Scientist: What surface of the target does this minibinder cover?

Colleague: A patch of tRNA adenosine deaminase made of loops and parts of helices and strands, where acidic side chains lie among aromatic ones. All the structures and outcomes here come from prediction rather than measurement, and real binding may differ.

Scientist: The target sequence is: MSDAEGVVDFVVVAYREEGQWQVESAPRQLGHDLNKIIELLRQRPGESGALAFVSVDEDFFYAVRMLGLDVRLLLSDVTAATDWPMARDVVERLGLPLPDDDDRVQPAGDLTIFADLGIEPMALAAICDDIDYYPDEMLMRIAARAGFGPQLDDVLP

The 64-residue starting binder is: PLTELDRARFVSLYDYYKNRHPGKSPEEIAEMAKRRAKRAVNPAFASYPADEILEIVKEERAKQ

This is the structural model for those sequences.
Amino acid sequence: MSDAEGVVDFVVVAYREEGQWQVESAPRQLGHDLNKIIELLRQRPGESGALAFVSVDEDFFYAVRMLGLDVRLLLSDVTAATDWPMARDVVERLGLPLPDDDDRVQPAGDLTIFADLGIEPMALAAICDDIDYYPDEMLMRIAARAGFGPQLDDVLP
Amino acid sequence: PLTELDRARFVSLYDYYKNRHPGKSPEEIAEMAKRRAKRAVNPAFASYPADEILEIVKEERAKQ
Repeated sequence: MSDAEGVVDFVVVAYREEGQWQVESAPRQLGHDLNKIIELLRQRPGESGALAFVSVDEDFFYAVRMLGLDVRLLLSDVTAATDWPMARDVVERLGLPLPDDDDRVQPAGDLTIFADLGIEPMALAAICDDIDYYPDEMLMRIAARAGFGPQLDDVLP
Repeated sequence: PLTELDRARFVSLYDYYKNRHPGKSPEEIAEMAKRRAKRAVNPAFASYPADEILEIVKEERAKQ
């Protein structure tokens, strides 16, 4: 089965092992299934909380982070749930009402998801709220602040 | 109804996706731009079929 026409731009996993950030690409097809992303993270070292970035159709991203047994979620644009099943899954898992036509572009979920990595909630919100940035650019800014920018750059398409 | 600002913003989105996807058809690019525009610019974009939405690009460029 070809995935050449898939809407998922990339799936990457980042985790720290022996004090060093490791960033790996994962099959793009996993980006359609939030539960498989969570399971993928359970299989990685948890030293600094393994995380995943999933970019969809150059439209939005979602992020998943495992902090111990805690699953933390961020959706860069809550209104993406009106168009994209995987974004709807994130919104539903967050326990939020699905967006409607009155909702505006804005992030949803845990804005503290990367606070321990030096990214304050307001800074993360600002990265996601800038309509002139696209998911890969947003994620590179996040990774640079968190300390794994070069590693992410090496695996992004 | 679409304002002049809405139409100009749409063309900016269209050009962004076109620049990043030189191998995609204008119709494919228009659909990408429309999905974002209906959420970020004006919900009315949702009701525009591909040929009408491409006409917006053509009309706005003619105003230069």

Say what R35M+R36I does to the interaction with the target.

Colleague: It is predicted to loosen it. Arg35 and Arg36, in the binder's second helix, become hydrophobic. Losing positive charge may matter against an acidic surface, but neither design is placed reliably, so contacts cannot confirm that. The starting design remains the reference, the best so far, on which the next candidate is built.

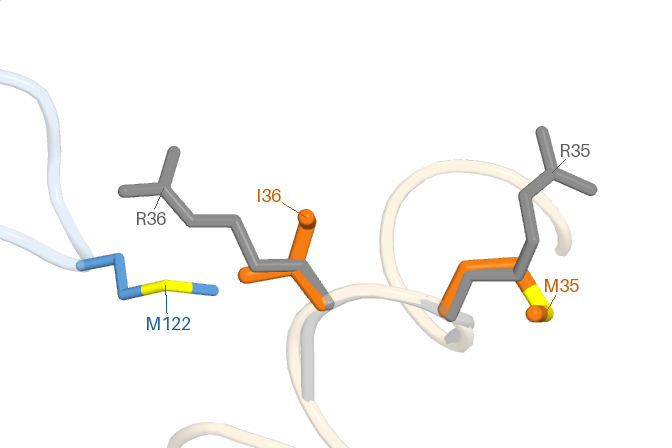
R35M+R36I near target Met122, with the old binder laid onto the new pose, old side chains in gray, new ones in orange and target residues in blue. Here and below, any dashes link polar atoms that lie close in one sampled model; the discussion ignores those that don't recur across predictions.

Scientist: Describe the predicted binding consequence of Y16N+R20A.

Colleague: Decline. The binder's first helix loses the ring of Tyr16 and the charge of Arg20. Either could matter, but the placement is uncertain both before and after. The reference stays.

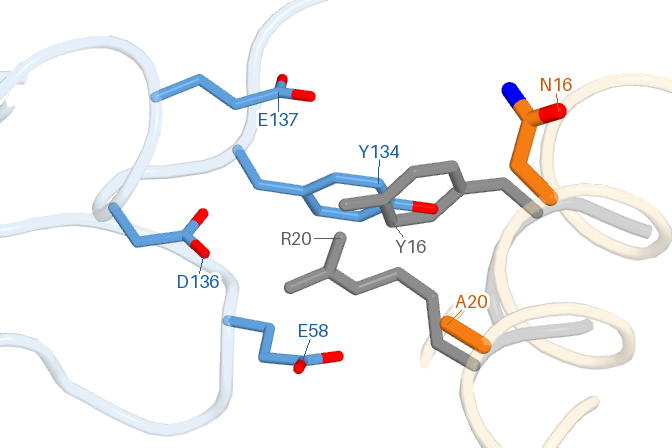
Y16N+R20A with target Glu58, Tyr134, Asp136 and Glu137.

Scientist: Does M32K sacrifice binding strength?

Colleague: No, predicted strength improves. With Met32 in its second helix, the binder has no dependable position. With Lys32 it settles, forming salt bridges to target Asp57 and Glu58 and a hydrogen bond to the Asp57 backbone. A flexible, positive side chain plausibly anchors it to this acidic loop. This candidate becomes the reference.

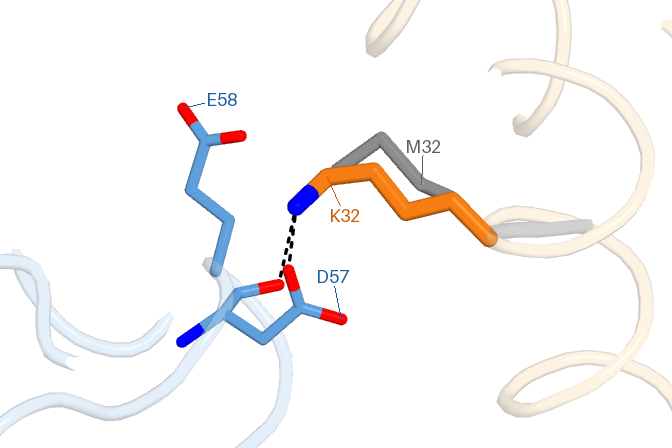
M32K with target Asp57 and Glu58.

Scientist: What happens to affinity when R35H+K38P is introduced?

Colleague: Predicted affinity falls sharply. In the reference's second helix, Arg35 forms a salt bridge with target Asp57 and rests against Asp83 and Trp84, while binder Lys38 pairs with Asp83. The candidate has no reliable placement and is dropped. Both lost charge and proline's tendency to break helices may contribute.

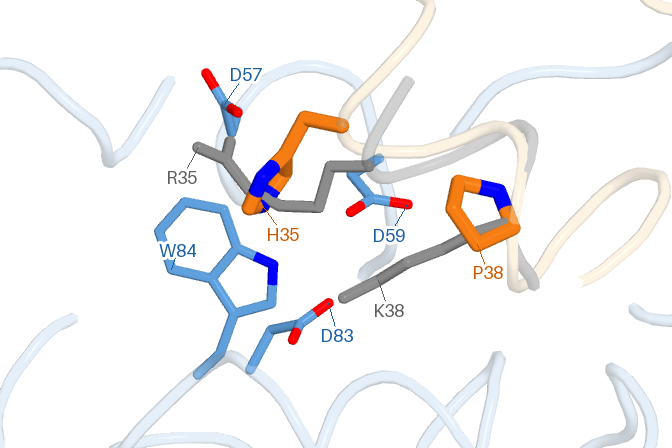
R35H+K38P with target Asp57, Asp59, Asp83 and Trp84.

Scientist: Describe the change in predicted affinity resulting from Y16F+R36Y.

Colleague: Predicted affinity falls a long way. Binder Tyr16 and Arg36 both lie against target Tyr134, and the arginine hydrogen-bonds to the backbone of target Ile131 and Tyr133. After the substitutions, the pose is uncertain. Tyrosine probably cannot reproduce arginine's bonds, though the hydroxyl lost from Tyr16 may also count. Neither substitution is kept.

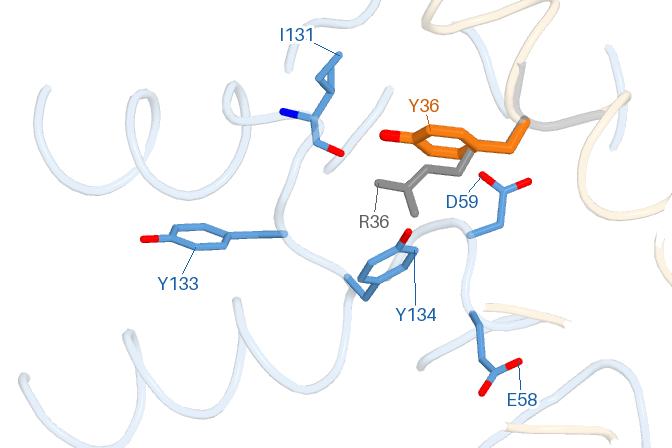
R36Y laid onto the earlier design's pose, with target Glu58, Asp59, Ile131, Tyr133 and Tyr134.

Scientist: Say what H21N+K32E does to the interaction.

Colleague: It greatly loosens the modelled interaction. His21, in a binder loop, touches and hydrogen-bonds to target Glu58, and binder Lys32 pairs with Asp57 and Glu58. The candidate finds no convincing position. Glutamate is likely repelled where lysine is attracted, although the histidine's share cannot be separated out. The reference stands.

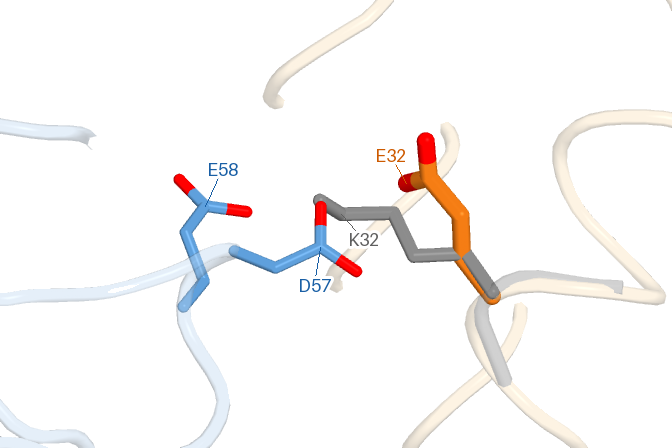
K32E with target Asp57 and Glu58.

Scientist: What is the predicted binding consequence of L13I+D51E?

Colleague: Improvement, and a large one. Leu13, in the binder's first helix, sits against target Tyr134, whereas Ile13 only grazes it. Position 51, in the fourth helix, makes no lasting contact either way. Elsewhere, binder Lys32 gains packing against target Glu58, and binder Arg35 loses its packing against Asp83. These shifts do not explain the gain, and neither substitution can be credited alone. Both enter the reference.

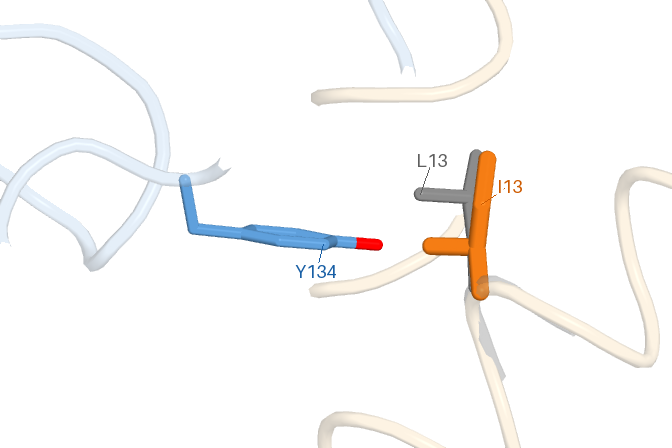
L13I with target Tyr134.

Scientist: Does R36F+R39T sacrifice binding strength?

Colleague: Yes, much of the predicted strength is lost. Binder Arg36 now adds a salt bridge with target Asp59 to its backbone bonds. Arg39, a helical turn along, pairs with target Asp59, Asp77 and Asp83, hydrogen-bonds to Thr79 and lies against Thr79 and Ala80. Phenylalanine and threonine offer these acids no charge, which may be why the pose becomes uncertain. The reference is unchanged.

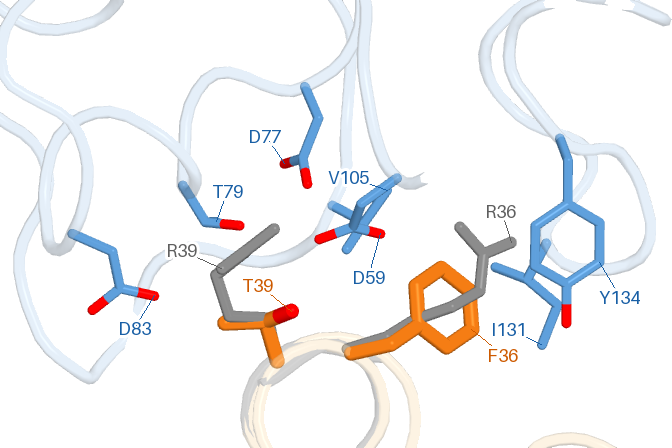
R36F+R39T laid onto the earlier design's pose, with target Asp59, Asp77, Thr79, Asp83, Ile131 and Tyr134.

Scientist: What happens to affinity with R35L+K38N?

Colleague: Computed affinity falls steeply. The salt bridges from binder Arg35 to target Asp57 and from binder Lys38 to Asp83 disappear. Leu35 merely brushes target Asp57, Asp83 and Trp84, and Asn38 makes no consistent contact. Shorter, neutral side chains seem a poor match here, and both are discarded.

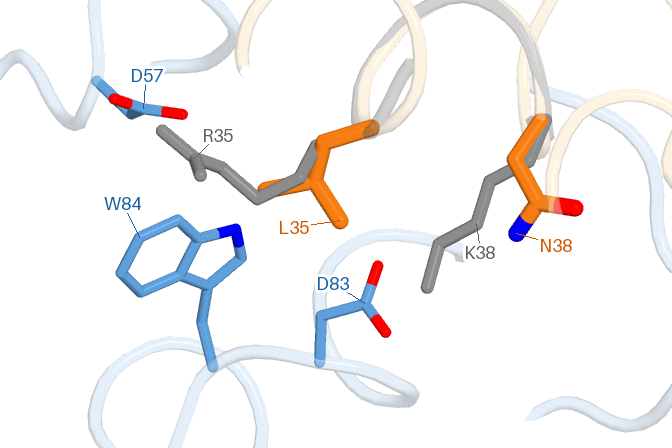
R35L+K38N with target Asp57, Asp83 and Trp84.

Scientist: Describe the change in predicted affinity from A44E.

Colleague: Predicted affinity holds about steady. Position 44, in the binder's third helix, has no stable contact with the target as alanine or glutamate, which probably explains the tolerance. The reference stays as it is.

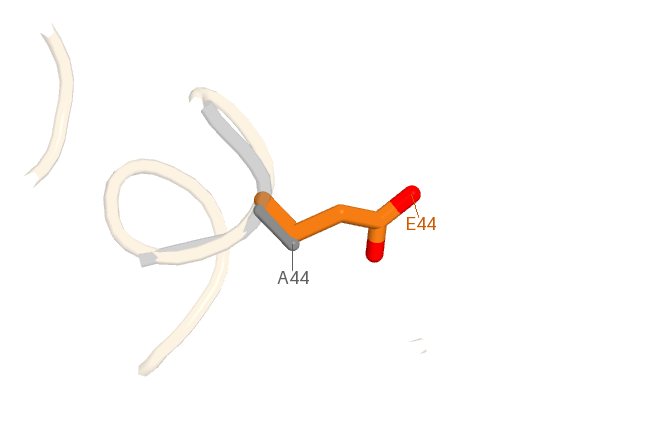
A44E, with no target residue close enough to draw.

Scientist: Say what E28K+R39M does to the interaction.

Colleague: It is expected to loosen it severely. Glu28, in the binder's second helix, does not engage the target, whereas Arg39 ties together target Asp59, Asp77 and Asp83. The candidate cannot be placed with confidence and is set aside. Methionine's lack of charge is the likelier cause, though Lys28 may contribute.

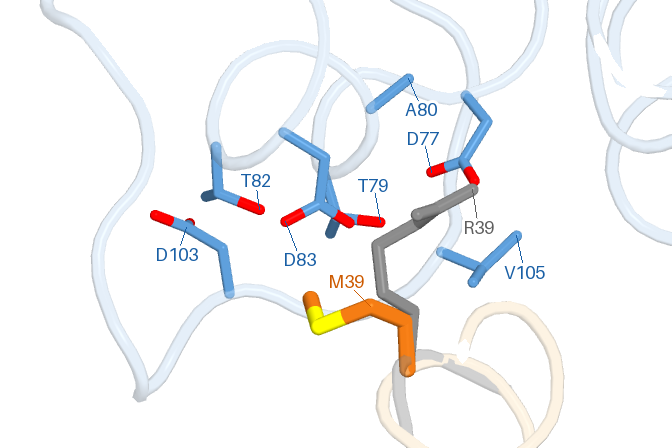
R39M laid onto the earlier design's pose, with target Asp77, Thr79, Ala80 and Asp83.

Scientist: Give the predicted binding consequence of R20V+K32L.

Colleague: Decline, and a large one. Binder Arg20 forms salt bridges with target Glu58 and Asp136, and binder Lys32 with Asp57 and Glu58. Hydrophobic replacements presumably leave those acids without partners, and no trustworthy pose emerges. The reference keeps both charges.

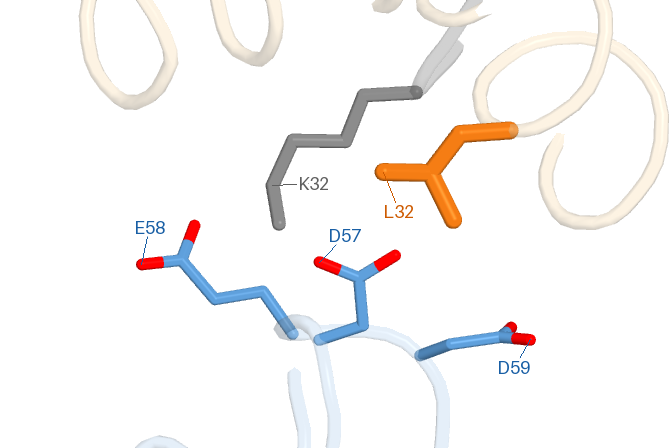
K32L with target Asp57, Glu58 and Asp59.

Scientist: Does D6E sacrifice binding strength?

Colleague: No, predicted strength is roughly preserved. The substitution lengthens an acidic side chain in the binder's first helix, and neither version holds a contact with the target. With no clear gain, it is not carried forward.

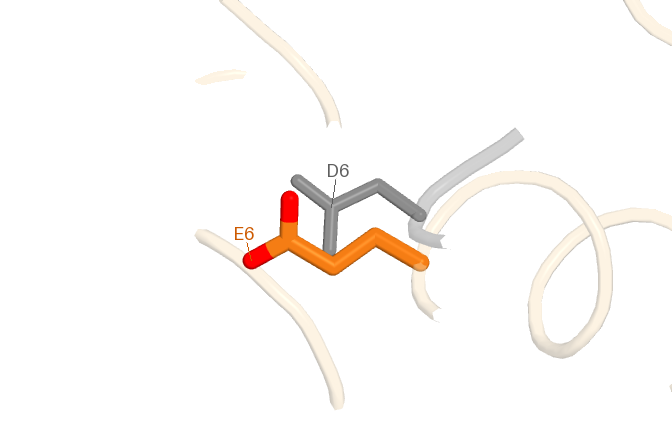
D6E, with no target residue near enough to show.

Scientist: What happens to affinity when K18E+A44E is introduced?

Colleague: Predicted affinity rises. Neither binder position, 18 in the first helix or 44 in the third, steadily touches the target before or after, so contacts offer no explanation. Since A44E alone changes little, the gain may come from K18E or from the combination. This candidate becomes the reference.

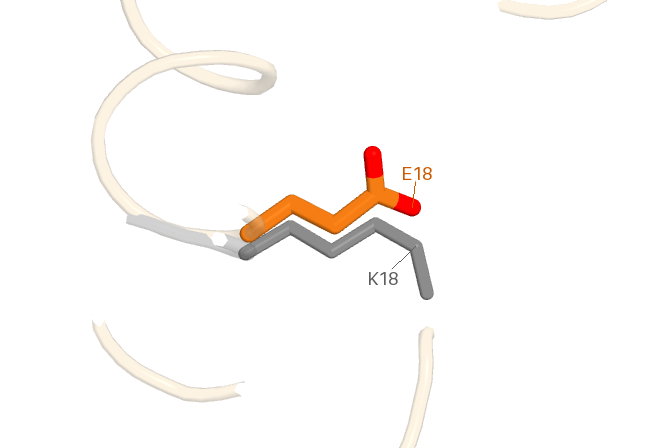
K18E, with no target residue close enough to draw.

Scientist: Describe the change in predicted affinity from R9Y+R36E.

Colleague: Predicted affinity falls heavily. Arg9, in the binder's first helix, only skims target Ile131, while Arg36 bonds to target Asp59 and the backbone of Asp59, Ile131 and Tyr133. The candidate's position is unresolved. Glutamate at 36 would face an acid and backbone oxygens, making it the likelier cause. Neither substitution is retained.

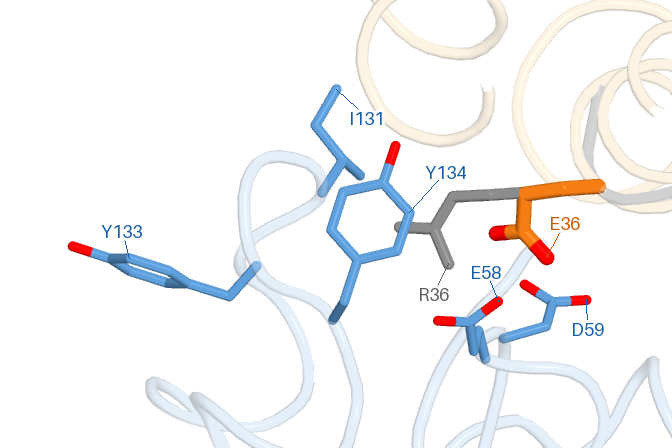
R36E laid onto the earlier design's pose, with target Glu58, Asp59, Ile131, Tyr133 and Tyr134.

Scientist: Say what R36Q+R39M does to the interaction.

Colleague: It greatly loosens the predicted interaction. The arginines' network around target Asp59 is gone, and the binder sits differently. Its Gln36 hydrogen-bonds to the backbone of target Gly149 and touches Gly149 and Pro150, while its Met39 lies against target Met140, Arg141 and Ala144. The move suggests that the arginine pair helps select the acidic site. The reference stands.

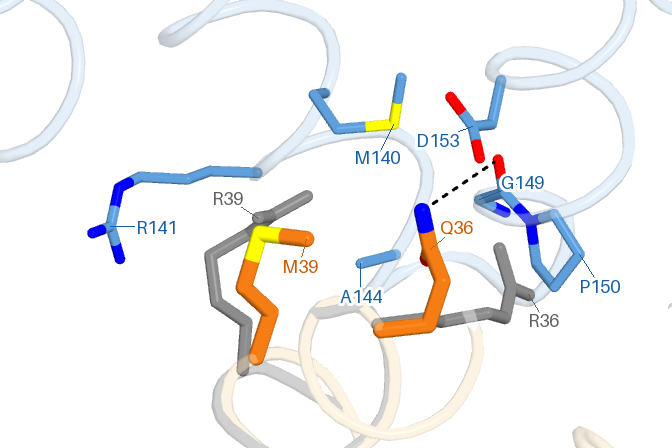
R36Q+R39M, with the old binder laid onto the new pose beside target Met140, Arg141, Ala144, Gly149 and Pro150.

Scientist: Sum up the predicted binding consequence of R39Q.

Colleague: Decline, by a wide margin. Binder Gln39 keeps the hydrogen bond to target Thr79 but loses the salt bridges to Asp59, Asp77 and Asp83 and the packing against Thr79 and Ala80. New packing of binder Arg20 against target Glu58 does not compensate. This candidate isolates position 39 and suggests that polarity cannot replace arginine's charge and reach. Arg39 stays.

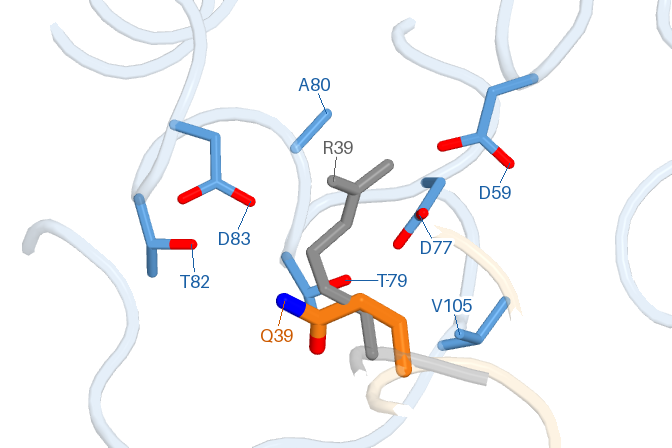
R39Q with target Asp59, Asp77, Thr79, Ala80 and Asp83.

Scientist: Does Y17L+R35Y sacrifice binding strength?

Colleague: Yes, predicted strength drops greatly. Tyr17, in the binder's first helix, hydrogen-bonds to the backbone of target Glu58 and rests against Glu58 and Tyr134; Leu17 hardly reaches Glu58. Binder Tyr35 gives up arginine's salt bridge to target Asp57, instead touching Asp59 and Asp83 and hydrogen-bonding to Asp83 and Trp84.

Meanwhile, binder Lys32 and Lys38 lose their respective bridges to target Glu58 and Asp83, and binder Arg36 loses its packing against Asp59. The new contacts apparently cannot offset these losses, so the reference stays.

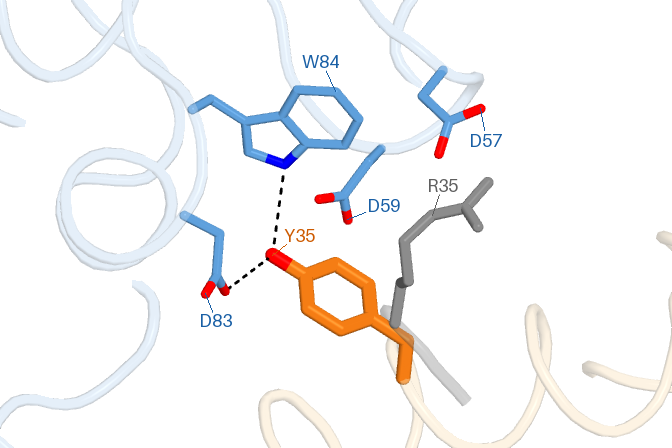
R35Y with target Asp57, Asp59, Asp83 and Trp84.

Scientist: What happens to affinity with I13Q?

Colleague: Modelled affinity falls. Binder Ile13 grazes target Tyr134, and Gln13 grazes both Ile131 and Tyr134. Binder Arg9, Arg20 and Arg35 even gain packing against target Ile131, Glu58 and Trp84, respectively, so the contacts do not account for the decline. The reference keeps Ile13.

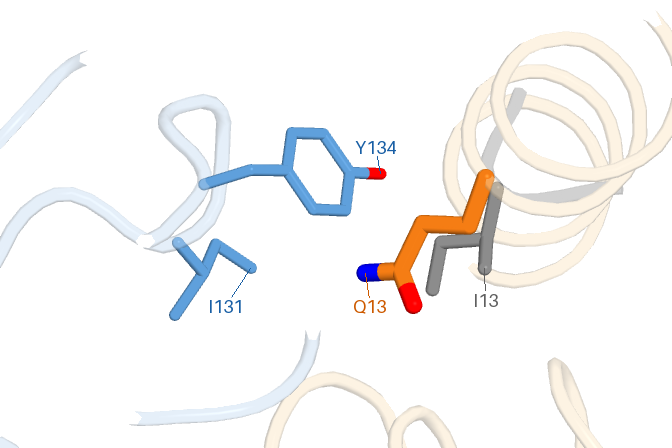
I13Q with target Ile131 and Tyr134.

Scientist: Which design is best overall?

Colleague: The one carrying L13I+K18E+M32K+A44E+D51E. It is predicted to bind far better than the starting design, with a confidently modelled interface.

Its sequence is: PLTELDRARFVSIYDYYENRHPGKSPEEIAEKAKRRAKRAVNPEFASYPAEEILEIVKEERAKQ

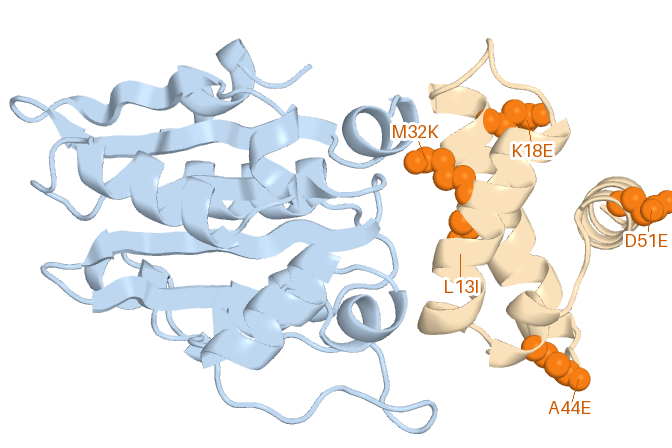
The whole final complex, with the target in pale blue, the binder in pale orange and the side chains of L13I+K18E+M32K+A44E+D51E as orange spheres.

Scientist: What does this target want from a binder?

Colleague: The predictions favor long, positive side chains along the binder's second helix. Lys32 meets target Asp57 and Glu58, and Arg39 meets target Asp59, Asp77 and Asp83; single substitutions support both. Arg35 pairs with target Asp57, Lys38 with target Asp83, and Arg36 with target Asp59 and nearby backbone, though the evidence for these comes from paired substitutions.

Alongside them, the modelled interface uses aromatic binder residues, Tyr16 and Tyr17, against target Tyr134. Binder Arg20 supplies positive charge to target Glu58 and Asp136, and binder His21 a hydrogen bond to Glu58. At binder position 13, isoleucine is favored over glutamine.

The predictions argue against neutralizing or reversing the positive charges that face the target, even where the replacement makes new contacts. Away from the interface, glutamate is tolerated at binder positions 6, 18, 44 and 51, so what appears to count is positive charge placed where it can reach the target's acids.